Substitutions in a nanobody modelled against a DUF559 domain

Target, a DUF559 domain-containing protein from Microbacteriaceae: METRLRLHLRDARLPEPQVNAPIEDLYGEFVALGDLVYPEHRVVVEYDGGHHRTIEDQYNRDIDREYKIRSVGWELIRLNKSHLRNRAAVAKARVAAALDARACK

Starting binder, a nanobody (VHH) of 118 residues: EVQLVESGGGLVQPGGSLRLSCTASGMISRINVMGWYRQAPGNQRELAATITSRGRAFYADSVKGRFTISRDKNTVYLQMNSLKPEDTAVYYCHLDQLGPYGGFEKYWGQGTQVTVSS

A model of the two together, with the target as the first chain:
Amino acid sequence: METRLRLHLRDARLPEPQVNAPIEDLYGEFVALGDLVYPEHRVVVEYDGGHHRTIEDQYNRDIDREYKIRSVGWELIRLNKSHLRNRAAVAKARVAAALDARACK
Amino acid sequence: EVQLVESGGGLVQPGGSLRLSCTASGMISRINVMGWYRQAPGNQRELAATITSRGRAFYADSVKGRFTISRDKNTVYLQMNSLKPEDTAVYYCHLDQLGPYGGFEKYWGQGTQVTVSS
């Protein structure tokens, strides 16, 4: 699924992300591993298959992880299967919005 | 909270044009898209066009080349040219924005009817 999402982002002419790459804080310290990572924009895109929320402890760790990622200045864009419908138009638009908000221009 | 006020629908002959507008007000995130969805009778609501705050636009295949979306801050416009009977639907202004917990939040206008008929 991450491969399909990456190919959709390429089709939208968005920058090429790093795949399965580290998310780092301002000091270069490891925070988490991200599915699709844009270090220059400090944006991470993650695909949620929907099955990972069946265990309460995993759900709570996901919340803590997302809070940590945001607390060090990254934006996390979580996408699921429904966002890939219609040639991934919603996924493309959401990722584009995040990158545009973080652009230097 | 966010409020969407939309206008511009109506009845038009095939080949005609209409322009829709929508203004969002309230608590609007820096990471958002605005746009239009449409729903024909008996169908599911589907995306027509969206646009980022910096002007990057995305279109459904069925409207590419005929519809143009544009945006000025929190006001979005949909120029609909070369209208076909198949474009007949209720058009809903849409805001999709990143919420404080990392998920996106969707907001909808009340809808405006577009009817393309001879």

The site comprised a helical face of the target running from Ala89 to Arg102, a neighboring strand from Glu75 to Arg78, and nearby residues including Arg70 and Arg87. It offered alanines and Ile77 for packing, bordered by charged side chains. All structures and changes in binding described here were computed, not measured. Numbering is sequential along each chain, with no antibody scheme, and every substitution is in the binder. Each mutant was compared with the parent sequence, meaning the best design up to that point.

R54L+F104G was predicted to be strongly deleterious. In the parent, CDR2 Arg54 had packed against target Asp100 and hydrogen-bonded to its backbone, while CDR3 Phe104 lay on target Ile77 and Arg94. Leucine cannot donate that side-chain bond and glycine has nothing to pack with. Either loss could explain why no reliable complex emerged.

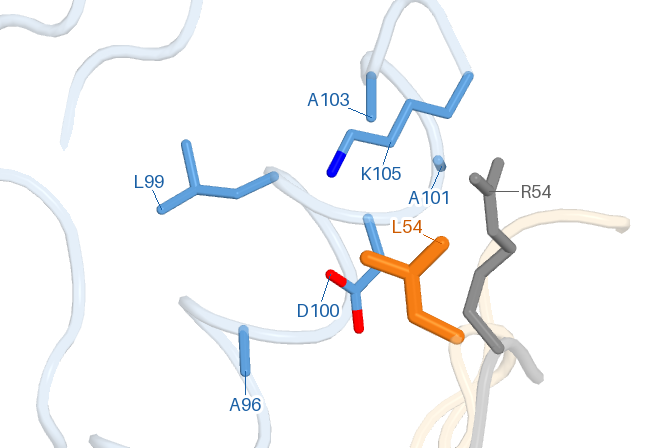
R54L laid onto the parent's pose near target Ala96, Leu99 and Asp100, with the old side chain gray, the new one orange and target residues blue. Here and below, any dashes link polar atoms that lie close in one sampled model; some don't hold up in repeat predictions, and the text doesn't count them.

L98Y+F104W came out roughly neutral in the calculation. CDR3 Tyr98 kept the leucine's contact with target Ile77, extended to Glu75 and Leu76, and hydrogen-bonded to the Leu76 backbone. Trp104 covered the same residues as phenylalanine. Elsewhere, a hydrogen bond from binder Thr52 to target Asp100 disappeared, so gains and losses may have cancelled. The parent was kept.

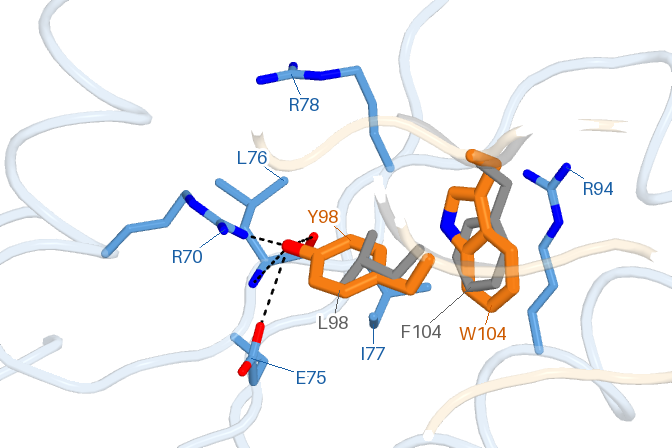
L98Y+F104W beside target residues Glu75 to Arg78 and Arg94.

The calculation strongly disfavored R54N+F104Y, leaving its placement uncertain. Asparagine may have been too short to reach target Asp100 as Arg54 had, and tyrosine added a hydroxyl to a ring that had packed on target Ile77 and Arg94. The two effects could not be separated.

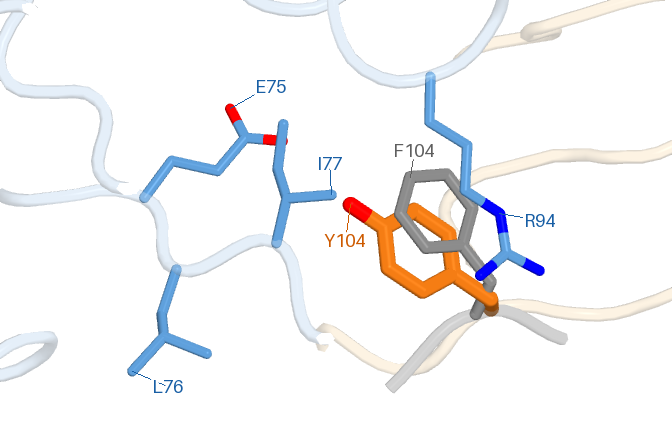
F104Y with target Glu75, Leu76, Ile77 and Arg94.

T50E+D96N was also predicted to be highly deleterious. CDR2 Thr50 had only grazed target Ala93, and CDR3 Asp96 had formed a salt bridge with target Arg94. The mutant, which gave no dependable pose, removed the charge that paired with the arginine and introduced one near a nonpolar alanine.

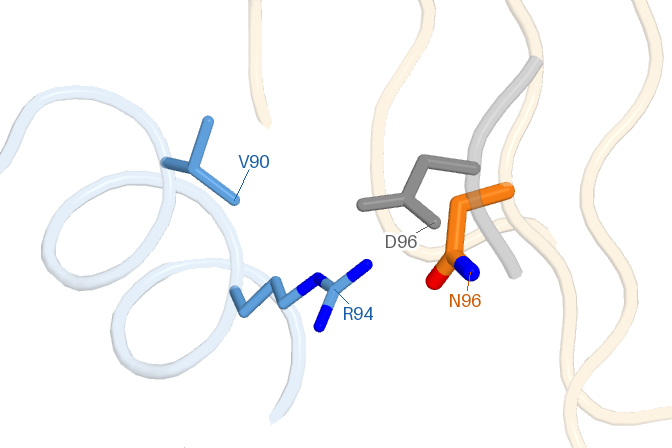
D96N superimposed on the parent's pose, with target Val90 and Arg94.

D96E+F104A was heavily disfavored, and no convincing binding mode was found. Glutamate preserved the charge facing target Arg94, though its extra length might have spoiled the salt bridge. Alanine removed the ring that had covered target Ile77 and Arg94, which could itself have accounted for the result.

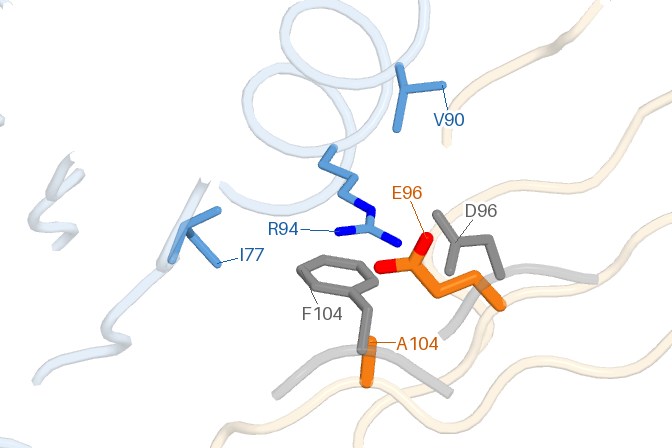
D96E+F104A overlaid on the parent's pose, with target Ile77, Val90 and Arg94.

For S53R+G102Y, the prediction was essentially neutral. Neither serine nor arginine at CDR2 position 53 held a lasting contact. CDR3 Tyr102 packed on target Arg70, which the glycine had merely brushed. Binder Arg54 and Arg56, however, lost their hydrogen bond and salt bridge to target Asp100, perhaps offsetting the new packing. Neither substitution was retained.

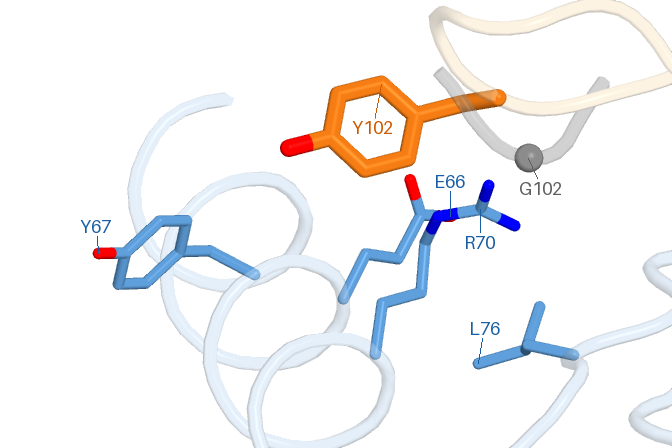
G102Y with target Glu66, Tyr67, Arg70 and Leu76.

I31H+P100W was predicted to be severely deleterious, with no trustworthy pose. CDR1 Ile31 had packed on target Glu75, Ala97 and Ala98, a surface probably less suited to polar histidine. CDR3 Pro100 had hydrogen-bonded through its backbone to target Arg70, and a bulky tryptophan may have reshaped that part of the loop.

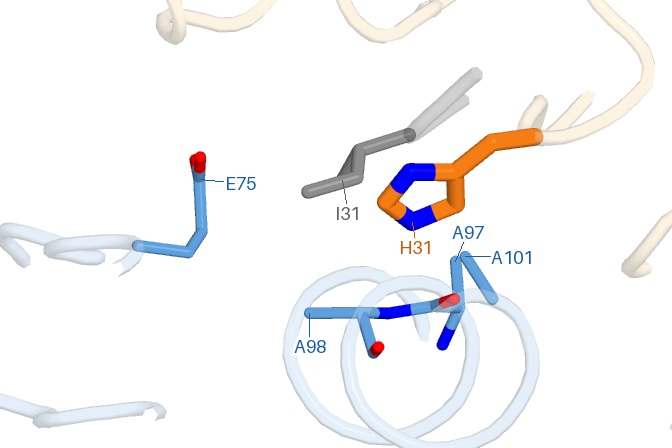
I31H with target Glu75, Ala97, Ala98 and Ala101.

The calculation disfavored V33A+P100R. CDR1 Val33 had packed on target Ala93, whereas the alanine only skimmed Ala97. Binder Arg100 lost the proline's backbone bond to target Arg70 and found no stable partner. The nanobody shifted, and despite some new packing elsewhere, its Ile31 came away from target Glu75, Ala97 and Ala98. Lost bulk and a loosened CDR3 were both plausible causes.

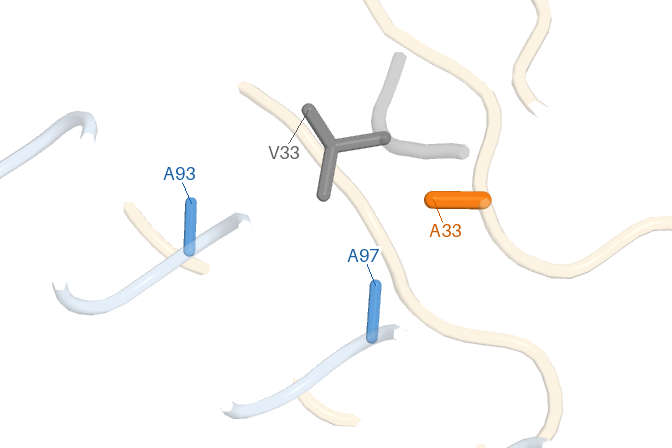
V33A with target Ala93 and Ala97.

N32F+T52L was strongly disfavored and could not be placed with confidence. CDR1 Asn32 had made only glancing contact with target Ala97. CDR2 Thr52 had packed on target Ala96 and Ala97 and hydrogen-bonded to Asp100. Both replacements were larger and nonpolar, so crowding against the helix was possible, along with loss of the threonine hydroxyl.

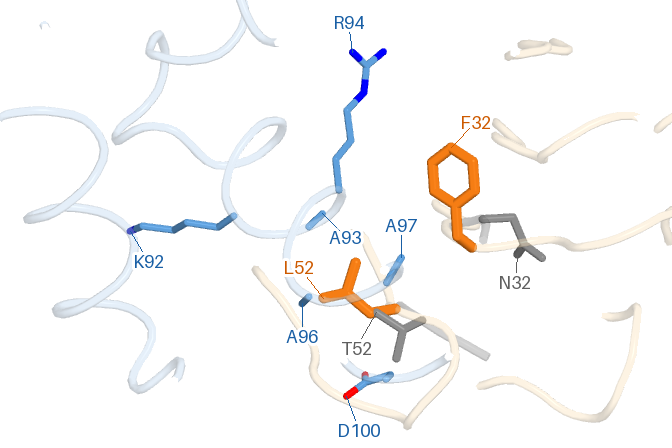
N32F+T52L set onto the parent's pose, with target Ala93, Ala96, Ala97 and Asp100.

A large deleterious effect was predicted for V33G+L98F, again without a reliable complex. Glycine removed the side chain resting on target Ala93, and phenylalanine replaced the leucine on target Ile77. Tyrosine had been accommodated at binder position 98, which cast more suspicion on the glycine without settling the matter.

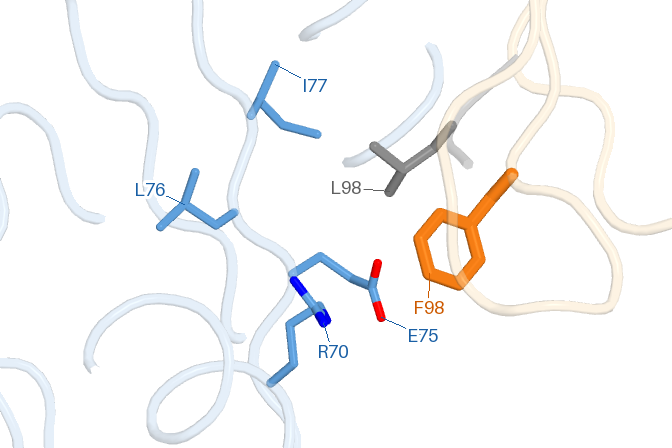
L98F placed on the parent's pose, with target Arg70, Glu75, Leu76 and Ile77.

Y101N+F104P was sharply disfavored, and its binding mode remained unresolved. CDR3 Tyr101 had only lightly touched target Glu66 and Arg70. Proline at binder position 104 removed the ring from target Ile77 and Arg94 and constrained the backbone, making it the likelier cause.

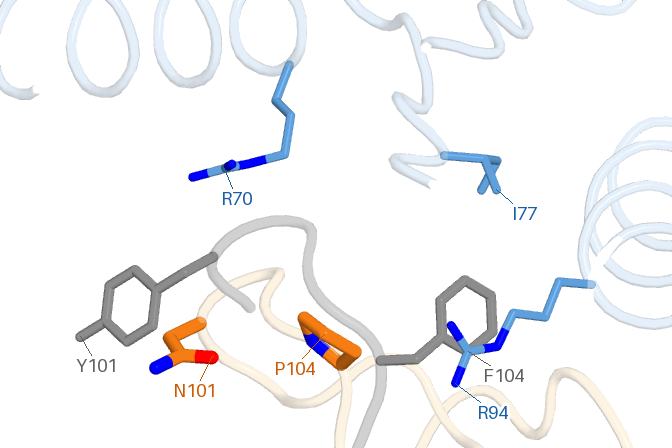
Y101N+F104P mapped onto the parent's pose, with target Arg70, Ile77 and Arg94.

R56I+F104I was predicted to be very deleterious and yielded no credible pose. CDR2 Arg56 had packed on target Leu14 and formed a salt bridge with Asp100, which isoleucine cannot do. Ile104 remained hydrophobic, but its branched shape may have been a poor replacement for a flat ring against target Ile77 and Arg94.

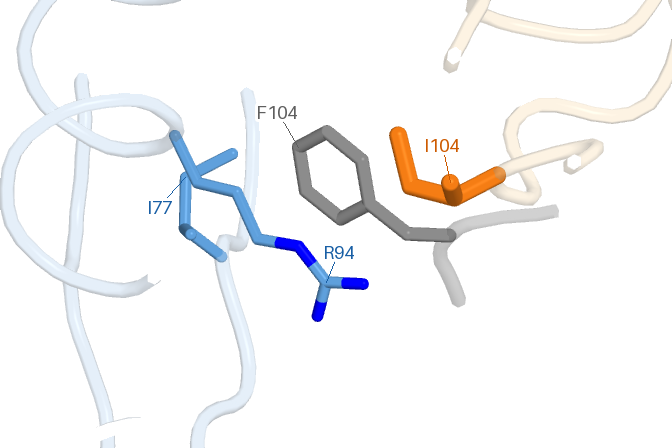
F104I overlaid on the parent's pose, with target Ile77 and Arg94.

The calculation strongly disfavored L98H+F104Y, with no well-defined complex. Both original side chains had packed on target Ile77, and both replacements brought polar groups toward it. Burying those groups may have been costly, although the earlier Tyr98 and Trp104 had shown that some polarity could be tolerated there.

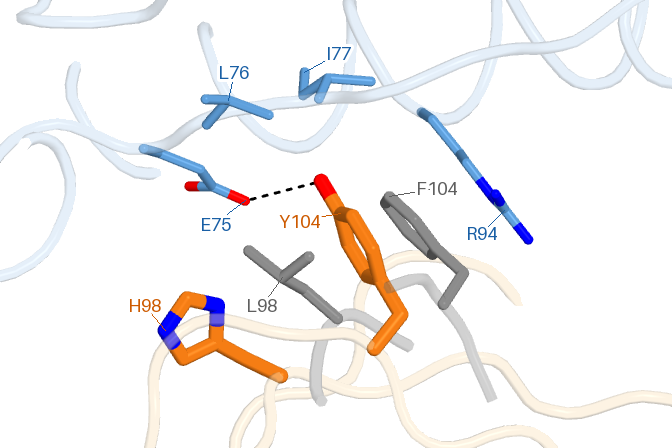
L98H+F104Y with target Glu75, Leu76, Ile77 and Arg94.

G102Y+G103D was predicted to be beneficial. Tyr102 again packed on target Arg70, while Asp103 formed a salt bridge with target Arg78 where the glycine had made no sustained contact. Binder Leu98 also reached target Glu75, though binder Arg54 lost its backbone hydrogen bond to target Asp100. Since G102Y had been neutral alongside S53R, the new charge pair was a plausible contributor, but it was never tested alone. This mutant became the parent sequence.

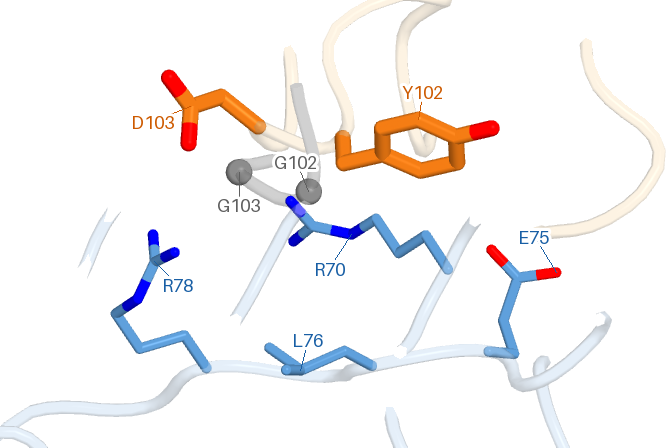
G102Y+G103D with target Arg70, Glu75, Leu76 and Arg78.

V33I+K106Q was favored over that new parent. Ile33 kept the contact with target Ala93 using a slightly larger side chain. CDR3 Lys106 had placed a positive charge close to target Arg94, and the uncharged glutamine, only just touching it, presumably relieved the repulsion. CDR2 contacts also rearranged: Thr52 gained packing on target Ala93 but lost its hydrogen bond to Asp100, and Phe58 gained target Ala89 while leaving Ala96. Both substitutions were carried forward.

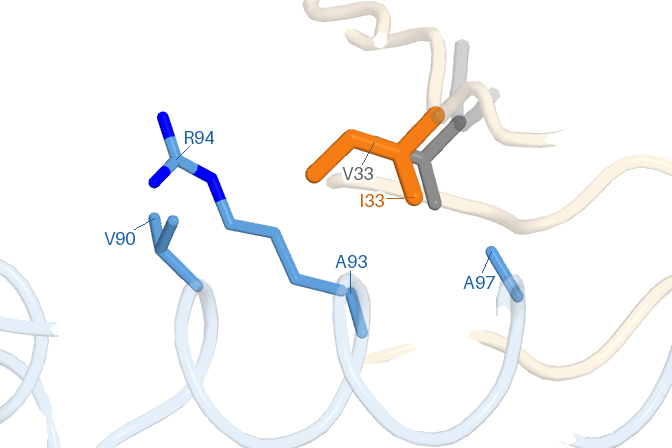
V33I with target Val90, Ala93, Arg94 and Ala97.

The prediction for F58W+G99P was beneficial. CDR2 Trp58 packed on target Ala89, Lys92 and Ala93, as phenylalanine had. CDR3 position 99 had no persistent contact before or after, and binder Tyr102 lost its packing on target Arg70. The contacts therefore did not explain the gain, though a broader ring or a stiffer loop might have helped. Both substitutions were kept.

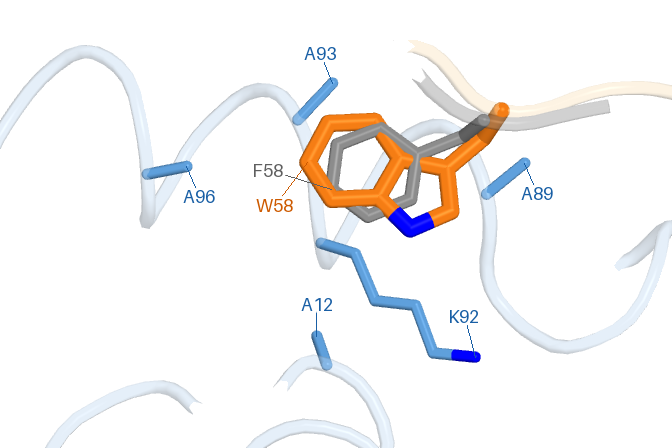
F58W with target Ala12, Ala89, Lys92, Ala93 and Ala96.

The best design overall was V33I+F58W+G99P+G102Y+G103D+K106Q, with a confidently modelled interface and far better predicted binding than the start. In this model, target Arg70 packed against binder Tyr101 and hydrogen-bonded to the backbone of Tyr102. The salt bridge from binder Asp103 was no longer among the main contacts.

Final sequence: EVQLVESGGGLVQPGGSLRLSCTASGMISRINIMGWYRQAPGNQRELAATITSRGRAWYADSVKGRFTISRDKNTVYLQMNSLKPEDTAVYYCHLDQLPPYYDFEQYWGQGTQVTVSS

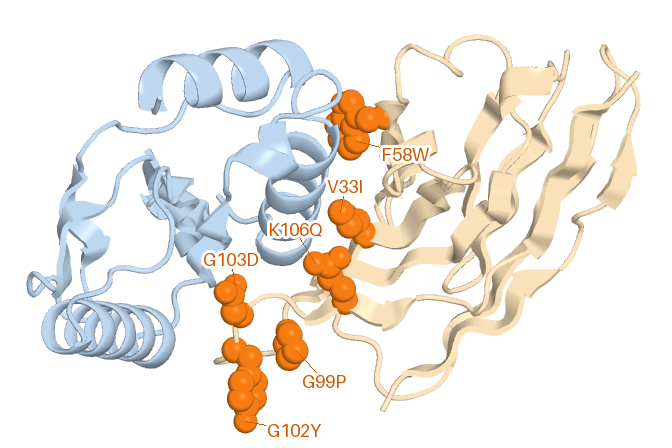
The whole final complex, with the target pale blue, the binder pale orange and side chains that differ from the start as orange spheres.

Taken together, the predictions favored nonpolar cover for the target's alanine-rich helix, supplied by binder Ile31, Ile33 and Trp58, with compact Thr52 alongside. Target Ile77 and Arg94 were best served by a large, mostly nonpolar ring at binder position 104: phenylalanine was retained and tryptophan tolerated, while every mutant with tyrosine or a smaller residue there was strongly disfavored. Around the target's arginines, the favored designs had acidic partners, binder Asp96 for Arg94, framework Asp61 for Arg87 and possibly Asp103 for Arg78, together with uncharged Gln106 and CDR3 tyrosines near Arg70. They also kept binder Arg54 against target Asp100.

The predictions argued against shrinking binder residue 33, enlarging residues 32 and 52 together, replacing Ile31, Arg54, Arg56, Asp96 or Pro100, and leaving a positive charge beside target Arg94. Because the substitutions came in pairs, each preference for a single position remained an inference.